# Mutating a minibinder against a helix-turn-helix protein

The starting design is a helical minibinder of 84 residues, modelled against a DNA-binding helix-turn-helix protein.

Target sequence, possibly one domain of the protein: MKMSQTFMDAKQVSCDFFNGMCDYQKVLRLTRNGYLPGKKLGKSYLYIREELEKWTETNFSKPTWSKMKV

Starting binder: SSEIEEKKRRVLDKGVEMVQNGVSLETIRDLVYKVFGDYEDSEDFFILLVPLIRRRAKELAKKPPKKSKAELAEEFIKLLKELV

Predicted complex (target, then binder):
């Protein structure tokens, strides 16, 4: 558990934030599609744990899944 | 709608109870896919559940009264079917 980690790359998001339940390629795909809040940093993405947590809460509460409205 | 949000909340609460009773996230995933298997959204719904379940199970910091894993799984499936 990395409770103190504020910044993550896509591999850490897959392994730590999603407990391996959303693989690396899926994390990248969700980010490219605008669903997952990632910040482009050169060739890679940077993720902030608090923003991912807010994203999770917000999207779970919506009546629709990951359609364009998300 | 608020009805769908409440159904989702009940699913989440049950998932937290399951984890507190020793049910693995992999088992929870399998149950979600069992019910949602023909929907493209099953994976997306499950990946939203994971971080929510983990965080809430830690925040509660206590074990609820135990039900069997089979009872919990049946209740979870019932709640999932209300979303389909």
């Amino acid at each position: 558990m990395k409770m103190s980690q504020t910044f993550m790359d896509a591999k850490q998001v897959s392994c730590d934030f999603f407990n391996g339940m959303c693989d690396y390629q899926k994390v990248l795909r969700l980010t490219r599609n605008g669903y997952l809040p990632g910040k482009k940093l050169g060739k890679s993405y940077l993720y902030i744990r608090e923003e991912l947590e807010k994203w999770t809460e917000t999207n779970f509460s919506k009546p629709t899944w990951s359609k364009m409205k998300v | 709608s608020s009805e769908i949000e409440e159904k989702k909340r009940r699913v989440l609460d049950k998932g937290v109870e399951m984890v507190q009773n020793g049910v693995s996230l992999e088992t929870i995933r399998d149950l979600v896919y069992k019910v949602f298997g023909d929907y493209e959204d099953s994976e997306d719904f499950f990946i939203l559940l994971v971080p929510l379940i983990r965080r809430r199970a830690k925040e509660l910091a206590k074990k609820p009264p135990k039900k069997s894993k089979a009872e919990l799984a049946e209740e979870f499936i019932k709640l999932l079917k209300e979303l389909v």

All structures and binding changes described here are computed predictions, not measurements.

The binder lays its third helix across the target. Binder L48 sits among target W55, T56, N59 and F60, and binder P51 meets target F17, F18 and T56. Target F60 also touches binder F45, L49 and L52, along with K8 and L12 from helix 1. Nearby, binder F46, I47 and V50 cover target F18, M21 and C22. Salt bridges link binder E43 and D44 to target K26, binder R55 to target E53, and binder R56 to target E57.

Each mutant is compared with the parent sequence, meaning the best design so far.

## F46H and P51R

F46H with P51R likely makes the design a far looser binder than the parent sequence. In the parent, binder F46 rests on target M21, while P51 fits against target F17, F18 and T56. The mutant has no reliable modelled placement. A long, charged arginine plausibly suits those aromatic rings poorly, and histidine offers methionine less nonpolar surface. Neither mutation is kept.

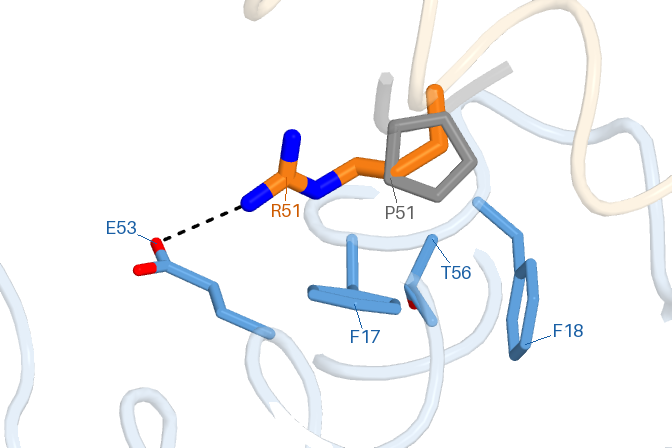
P51R, with the old side chain in gray, the new one in orange, and target F17, F18, E53 and T56 in blue. These views use one predicted model apiece and draw its polar contacts as dashes; the text counts only contacts that most of the models share.

## S1I and L52Y

The S1I and L52Y mutant is predicted to bind much less tightly than the parent. Binder S1 lies at the chain's tip without a lasting target contact, whereas L52 lies against target T56, E57 and F60. How the mutant docks is uncertain, but crowding by the tyrosine ring seems the likelier cause. The parent stays.

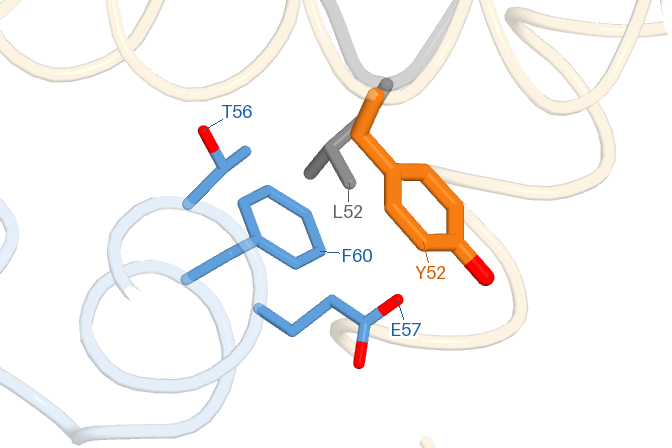
L52Y beside target T56, E57 and F60.

## F45V and L48T

After F45V and L48T, the predicted affinity is far lower. Both original helix 3 residues touch target F60, and L48 also reaches target W55, T56 and N59. Valine and threonine are shorter and branch near the backbone, so they could both loosen the packing and weaken the helix. No dependable complex emerges, and the pair is dropped.

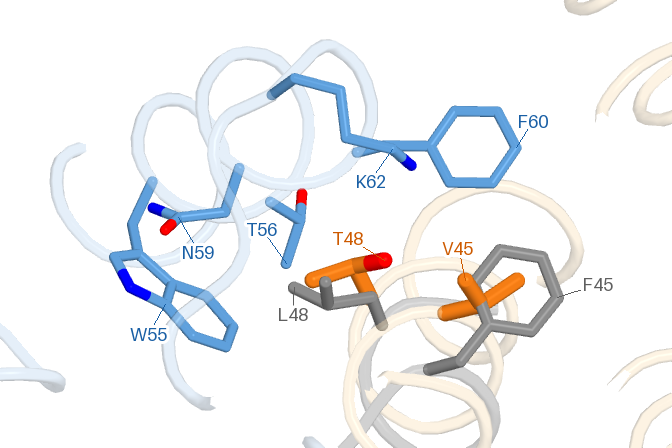
L48T and F45V with target W55, T56, N59, F60 and K62.

## L12D and F45W

If L12D and F45W are applied, binding is expected to fall sharply. Binder L12 and F45 approach target F60 from different helices. Aspartate would bring a charge to this oily cluster, and tryptophan may overfill it, although the new contacts cannot be assigned. The parent is unchanged.

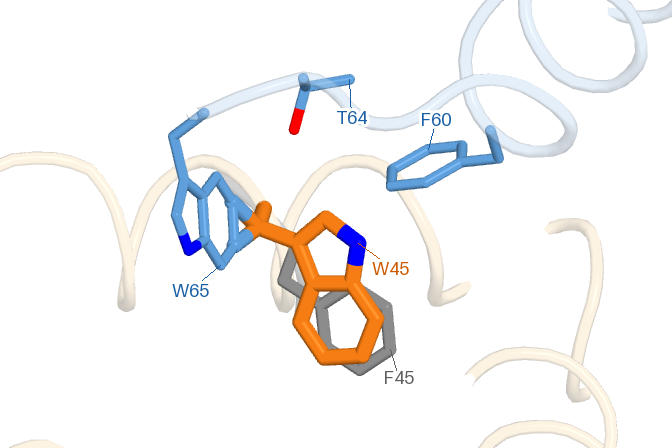
F45W near target F60, T64 and W65.

## K8P and L25I

K8P with L25I likely yields a much looser binder. Binder K8 leans on target F60 and hydrogen-bonds to the backbone of target K62, while binder L25, in helix 2, touches target N19. Proline cannot supply that hydrogen bond and may distort helix 1. With the mutant's position unresolved, a cost from isoleucine is also possible. Both are discarded.

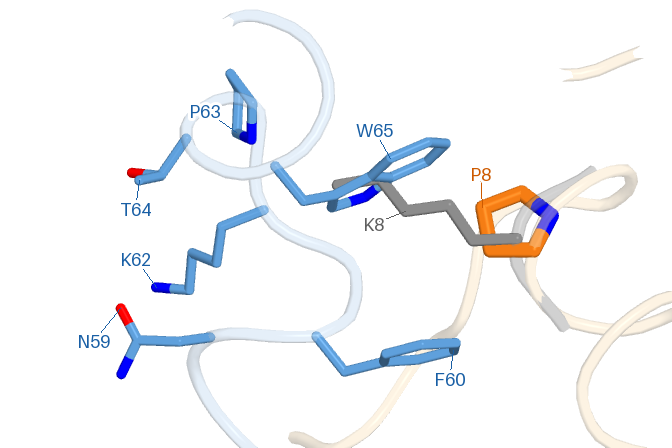
K8P alongside target N59, F60 and K62 through W65.

## L12Y, F46W and R55H

The mutant carrying L12Y, F46W and R55H is predicted to hold the target far less tightly. In the parent, these positions meet target F60, M21 and E53, respectively. The larger rings may crowd their partners, and histidine, short and mostly neutral, is a poor substitute in a salt bridge. The modelled complex is too uncertain to separate these ideas, and the parent stands.

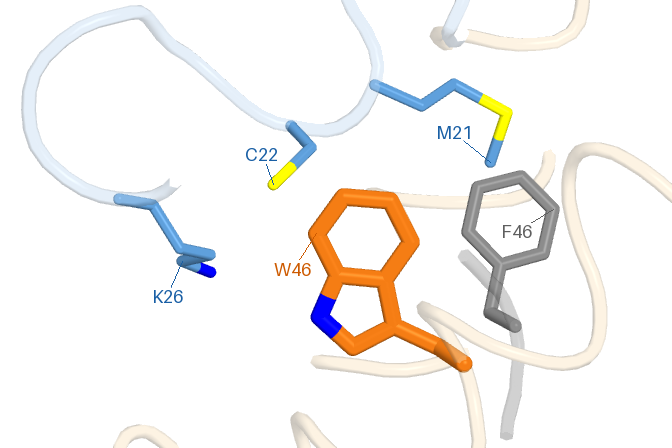
F46W with target M21, C22 and K26.

## L25M and R29K

After L25M and R29K, the computed affinity is much lower. Both sit in helix 2, where L25 touches target N19 and R29 only grazes target M21. The mutations are chemically conservative, yet the mutant finds no convincing placement. These modest contacts do not explain so large a loss. Neither mutation goes forward.

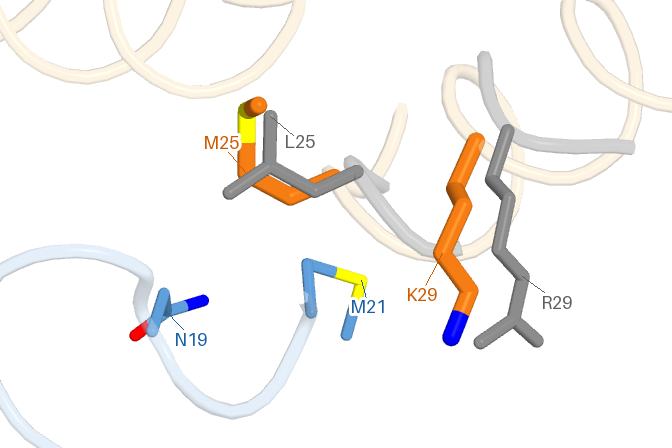
R29K and L25M near target N19 and M21, with the mutant overlaid on the parent's pose.

## K8T and L52W

With K8T and L52W applied, predicted binding drops steeply. Threonine is probably too short to reproduce the bond from binder K8 to the target K62 backbone. Tryptophan, like tyrosine earlier, may be too bulky for the leucine's place against target T56, E57 and F60. There is no trustworthy docking to check this against, and the pair is set aside.

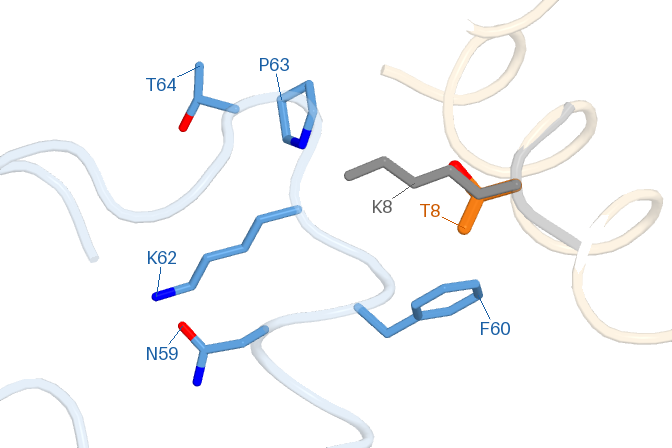
K8T overlaid on the parent's pose, with target N59, F60, K62, P63 and T64.

## I4L, L12Y and I47L

I4L, L12Y and I47L together likely make a looser binder. In the parent, I4 has no persistent partner, L12 touches target F60, and I47 touches target C22. The mutant's contacts are unclear. L12Y, the largest chemical change, is a reasonable suspect, but it is never tested alone. The parent is retained.

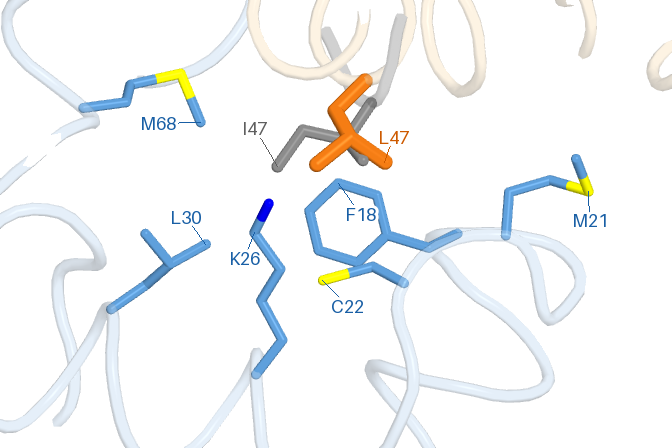
I47L among target F18, M21, C22, K26, L30 and M68.

## I4E and F36I

The I4E and F36I mutant is predicted to bind more tightly than the parent. Neither original residue holds a steady contact. Now binder E4, in helix 1, rests against target P63, and binder I36, in helix 2, meets target W65. Binder L83 also gains contact with W65, while the salt bridge from binder D44 to target K26 disappears.

Wider coverage of this target loop apparently outweighs the lost charge pair, though neither mutation can take sole credit. Both enter the parent sequence.

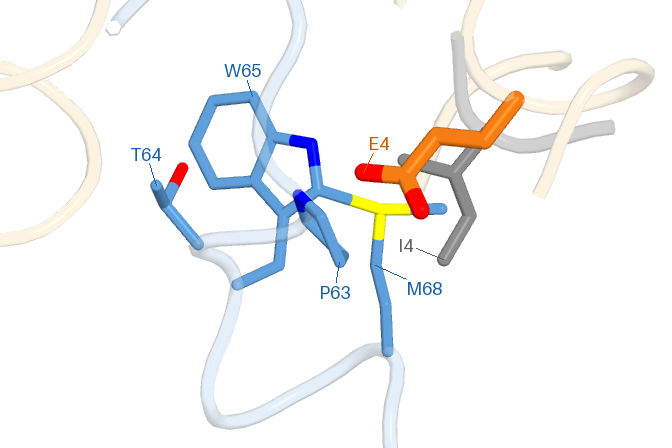
I4E beside target P63, T64, W65 and M68.

## R9K and L52M

After R9K and L52M, the modelled affinity is lower than that of the new parent. Binder position 9 only brushes target F60, as either arginine or lysine. Binder M52 keeps the contacts with target T56 and F60 but loses E57. Flexible methionine may fill this site less snugly than leucine, although R9K could contribute. Neither is kept.

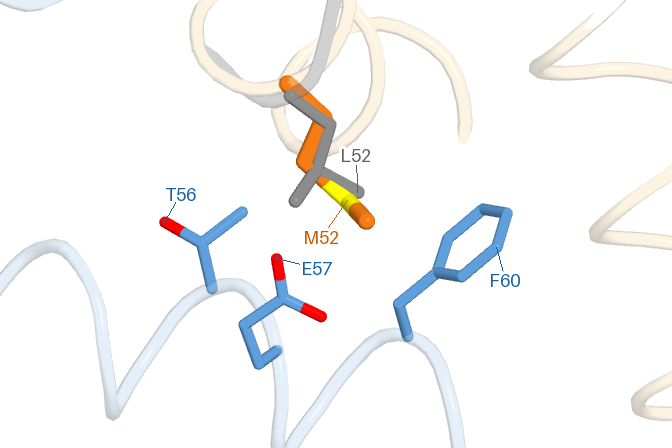
L52M against target T56, E57 and F60.

## E26P, L49Y and R55D

If E26P, L49Y and R55D are introduced, binding is expected to fall a long way. Binder E26 skims target M21, L49 presses on target F60, and R55 pairs with target E53. The mutant cannot be placed reliably, but each change carries a risk: proline may disturb helix 2, tyrosine may crowd F60, and aspartate may repel E53. The parent stays.

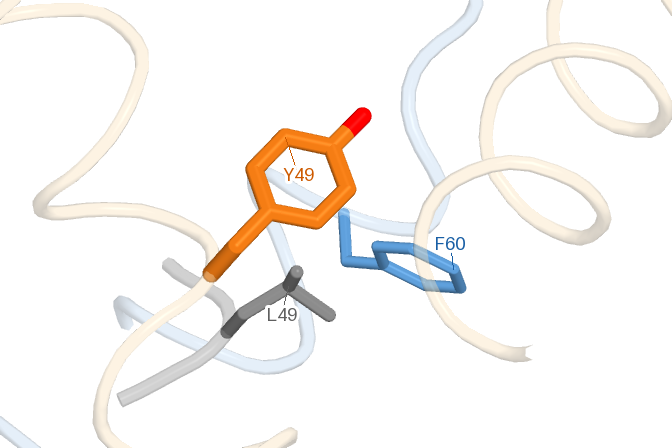
L49Y next to target F60.

## R9A and R55F

R9A with R55F likely loosens binding greatly. Binder R9 makes only glancing contact with target F60, but R55 supplies the positive partner for target E53, which phenylalanine cannot do. Loss of that salt bridge is a plausible cause, though the mutant's binding arrangement is unresolved. The pair is dropped.

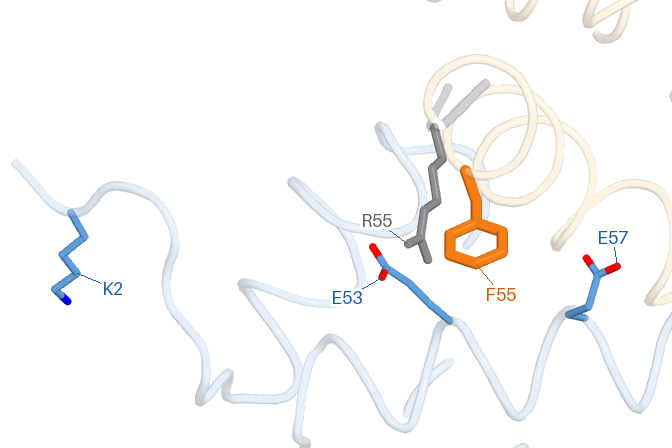
R55F with target K2, E53 and E57.

## E26M and F45K

The E26M and F45K mutant is predicted to bind far more weakly than the parent. Binder E26 hardly reaches target M21, whereas F45 sits against target F60. No clear docking emerges, but a charged lysine probably fits that nonpolar cluster badly. Valine, tryptophan and lysine at position 45 all accompany large predicted losses, always alongside another mutation. The parent is unchanged.

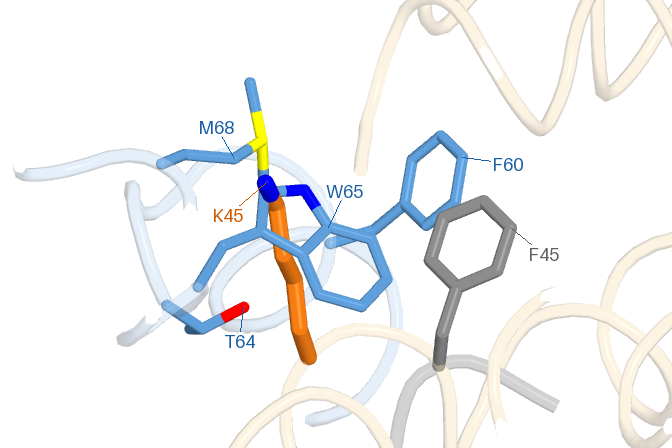
F45K overlaid on the parent's pose, with target F60, T64, W65 and M68.

## I47L and E82A

After I47L and E82A, the predicted affinity is higher. In the current parent, I47 touches target F18 and C22; leucine keeps both and adds target M21. Binder R54 also gains a hydrogen bond to target N19. Position 82, in binder helix 4, has no stable target contact before or after.

Leucine's shape may suit this patch, and alanine may steady its helix. The result also suggests that the earlier loss with I47L came from its companions or the different parent. Both mutations are carried forward.

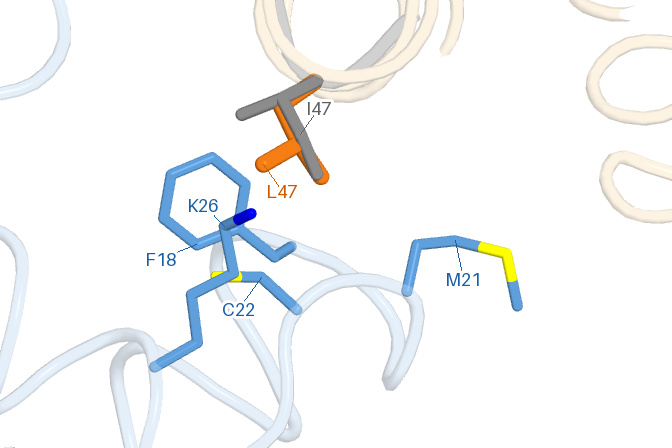
I47L with target F18, M21, C22 and K26.

## D41Q, R54M and V84Q

With D41Q, R54M and V84Q applied, binding is expected to rise. Binder Q41 touches target W65, as aspartate does in the parent. Binder M54 still lies against target N19 but gives up arginine's hydrogen bonds to that residue and to the target D16 backbone. The binder's last residue, 84, has no steady partner in either form.

Uncharged side chains at 41 and 54 may be cheaper to withdraw from water, but the contacts alone do not explain the gain. All three join the parent sequence.

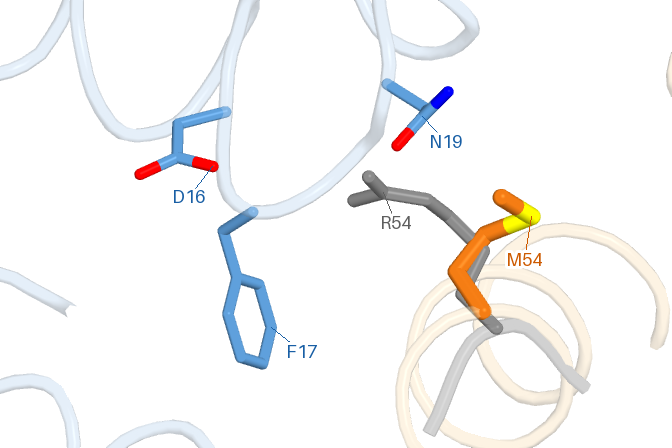
R54M beside target D16, F17 and N19.

## L12N, L48I and R55F

L12N, L48I and R55F together likely make a far looser binder. Binder N12 still touches target F60, but with a polar side chain. Binder I48 retains target W55, T56, N59 and F60 while losing M68, which leucine reaches in this parent. Binder F55 forfeits the salt bridge to target E53 and finds no lasting replacement.

Elsewhere, binder F45 gains target W65, and binder E4 loses a hydrogen bond to the target T64 backbone. Poorer packing and lost polar contacts probably add up. The parent is retained.

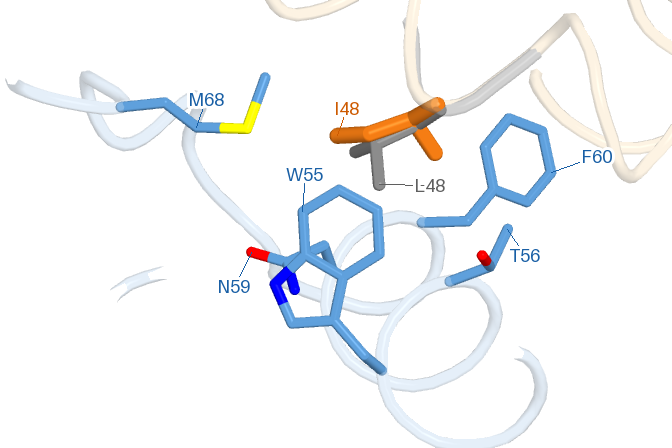
L48I among target W55, T56, N59, F60 and M68.

## The final design

The best design carries I4E, F36I, D41Q, I47L, R54M, E82A and V84Q. Its interface is modelled with confidence, and it is predicted to bind far better than the starting design.

Final binder: SSEEEEKKRRVLDKGVEMVQNGVSLETIRDLVYKVIGDYEQSEDFFLLLVPLIMRRAKELAKKPPKKSKAELAEEFIKLLKALQ

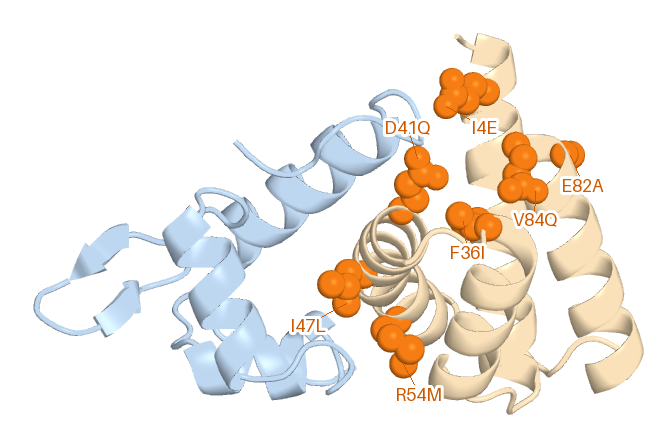
The final complex, with the target in pale blue, the binder in pale orange, and side chains that differ from the start as orange spheres.

## What this target wants from a binder

The predictions favor a closely fitted nonpolar face on helix 3. Binder F45, L48, L49 and L52 gather around target F60, supported by binder L12 and by K8, which hydrogen-bonds to the target backbone. Binder F46, L47, V50 and a compact P51 cover the patch formed by target F17, F18, M21 and C22.

Around that core, they favor keeping binder R55 opposite target E53 and engaging the target's C-terminal loop, with binder E4 bonding to target T64 and binder I36 and Q41 against target W65. Binder E43 remains paired with target K26, but the salt bridge from binder D44 and the hydrogen bonds from R54 appear dispensable, and methionine serves at 54.

The predictions disfavor larger rings at binder positions 12, 45, 46, 49 and 52, charged or polar residues in the core, branching near the backbone at 45 and 48, new prolines in helices 1 and 2, and loss of the positive charge at 55. Because every mutant combines mutations, these preferences are inferences, firmest where different substitutions at one position point the same way.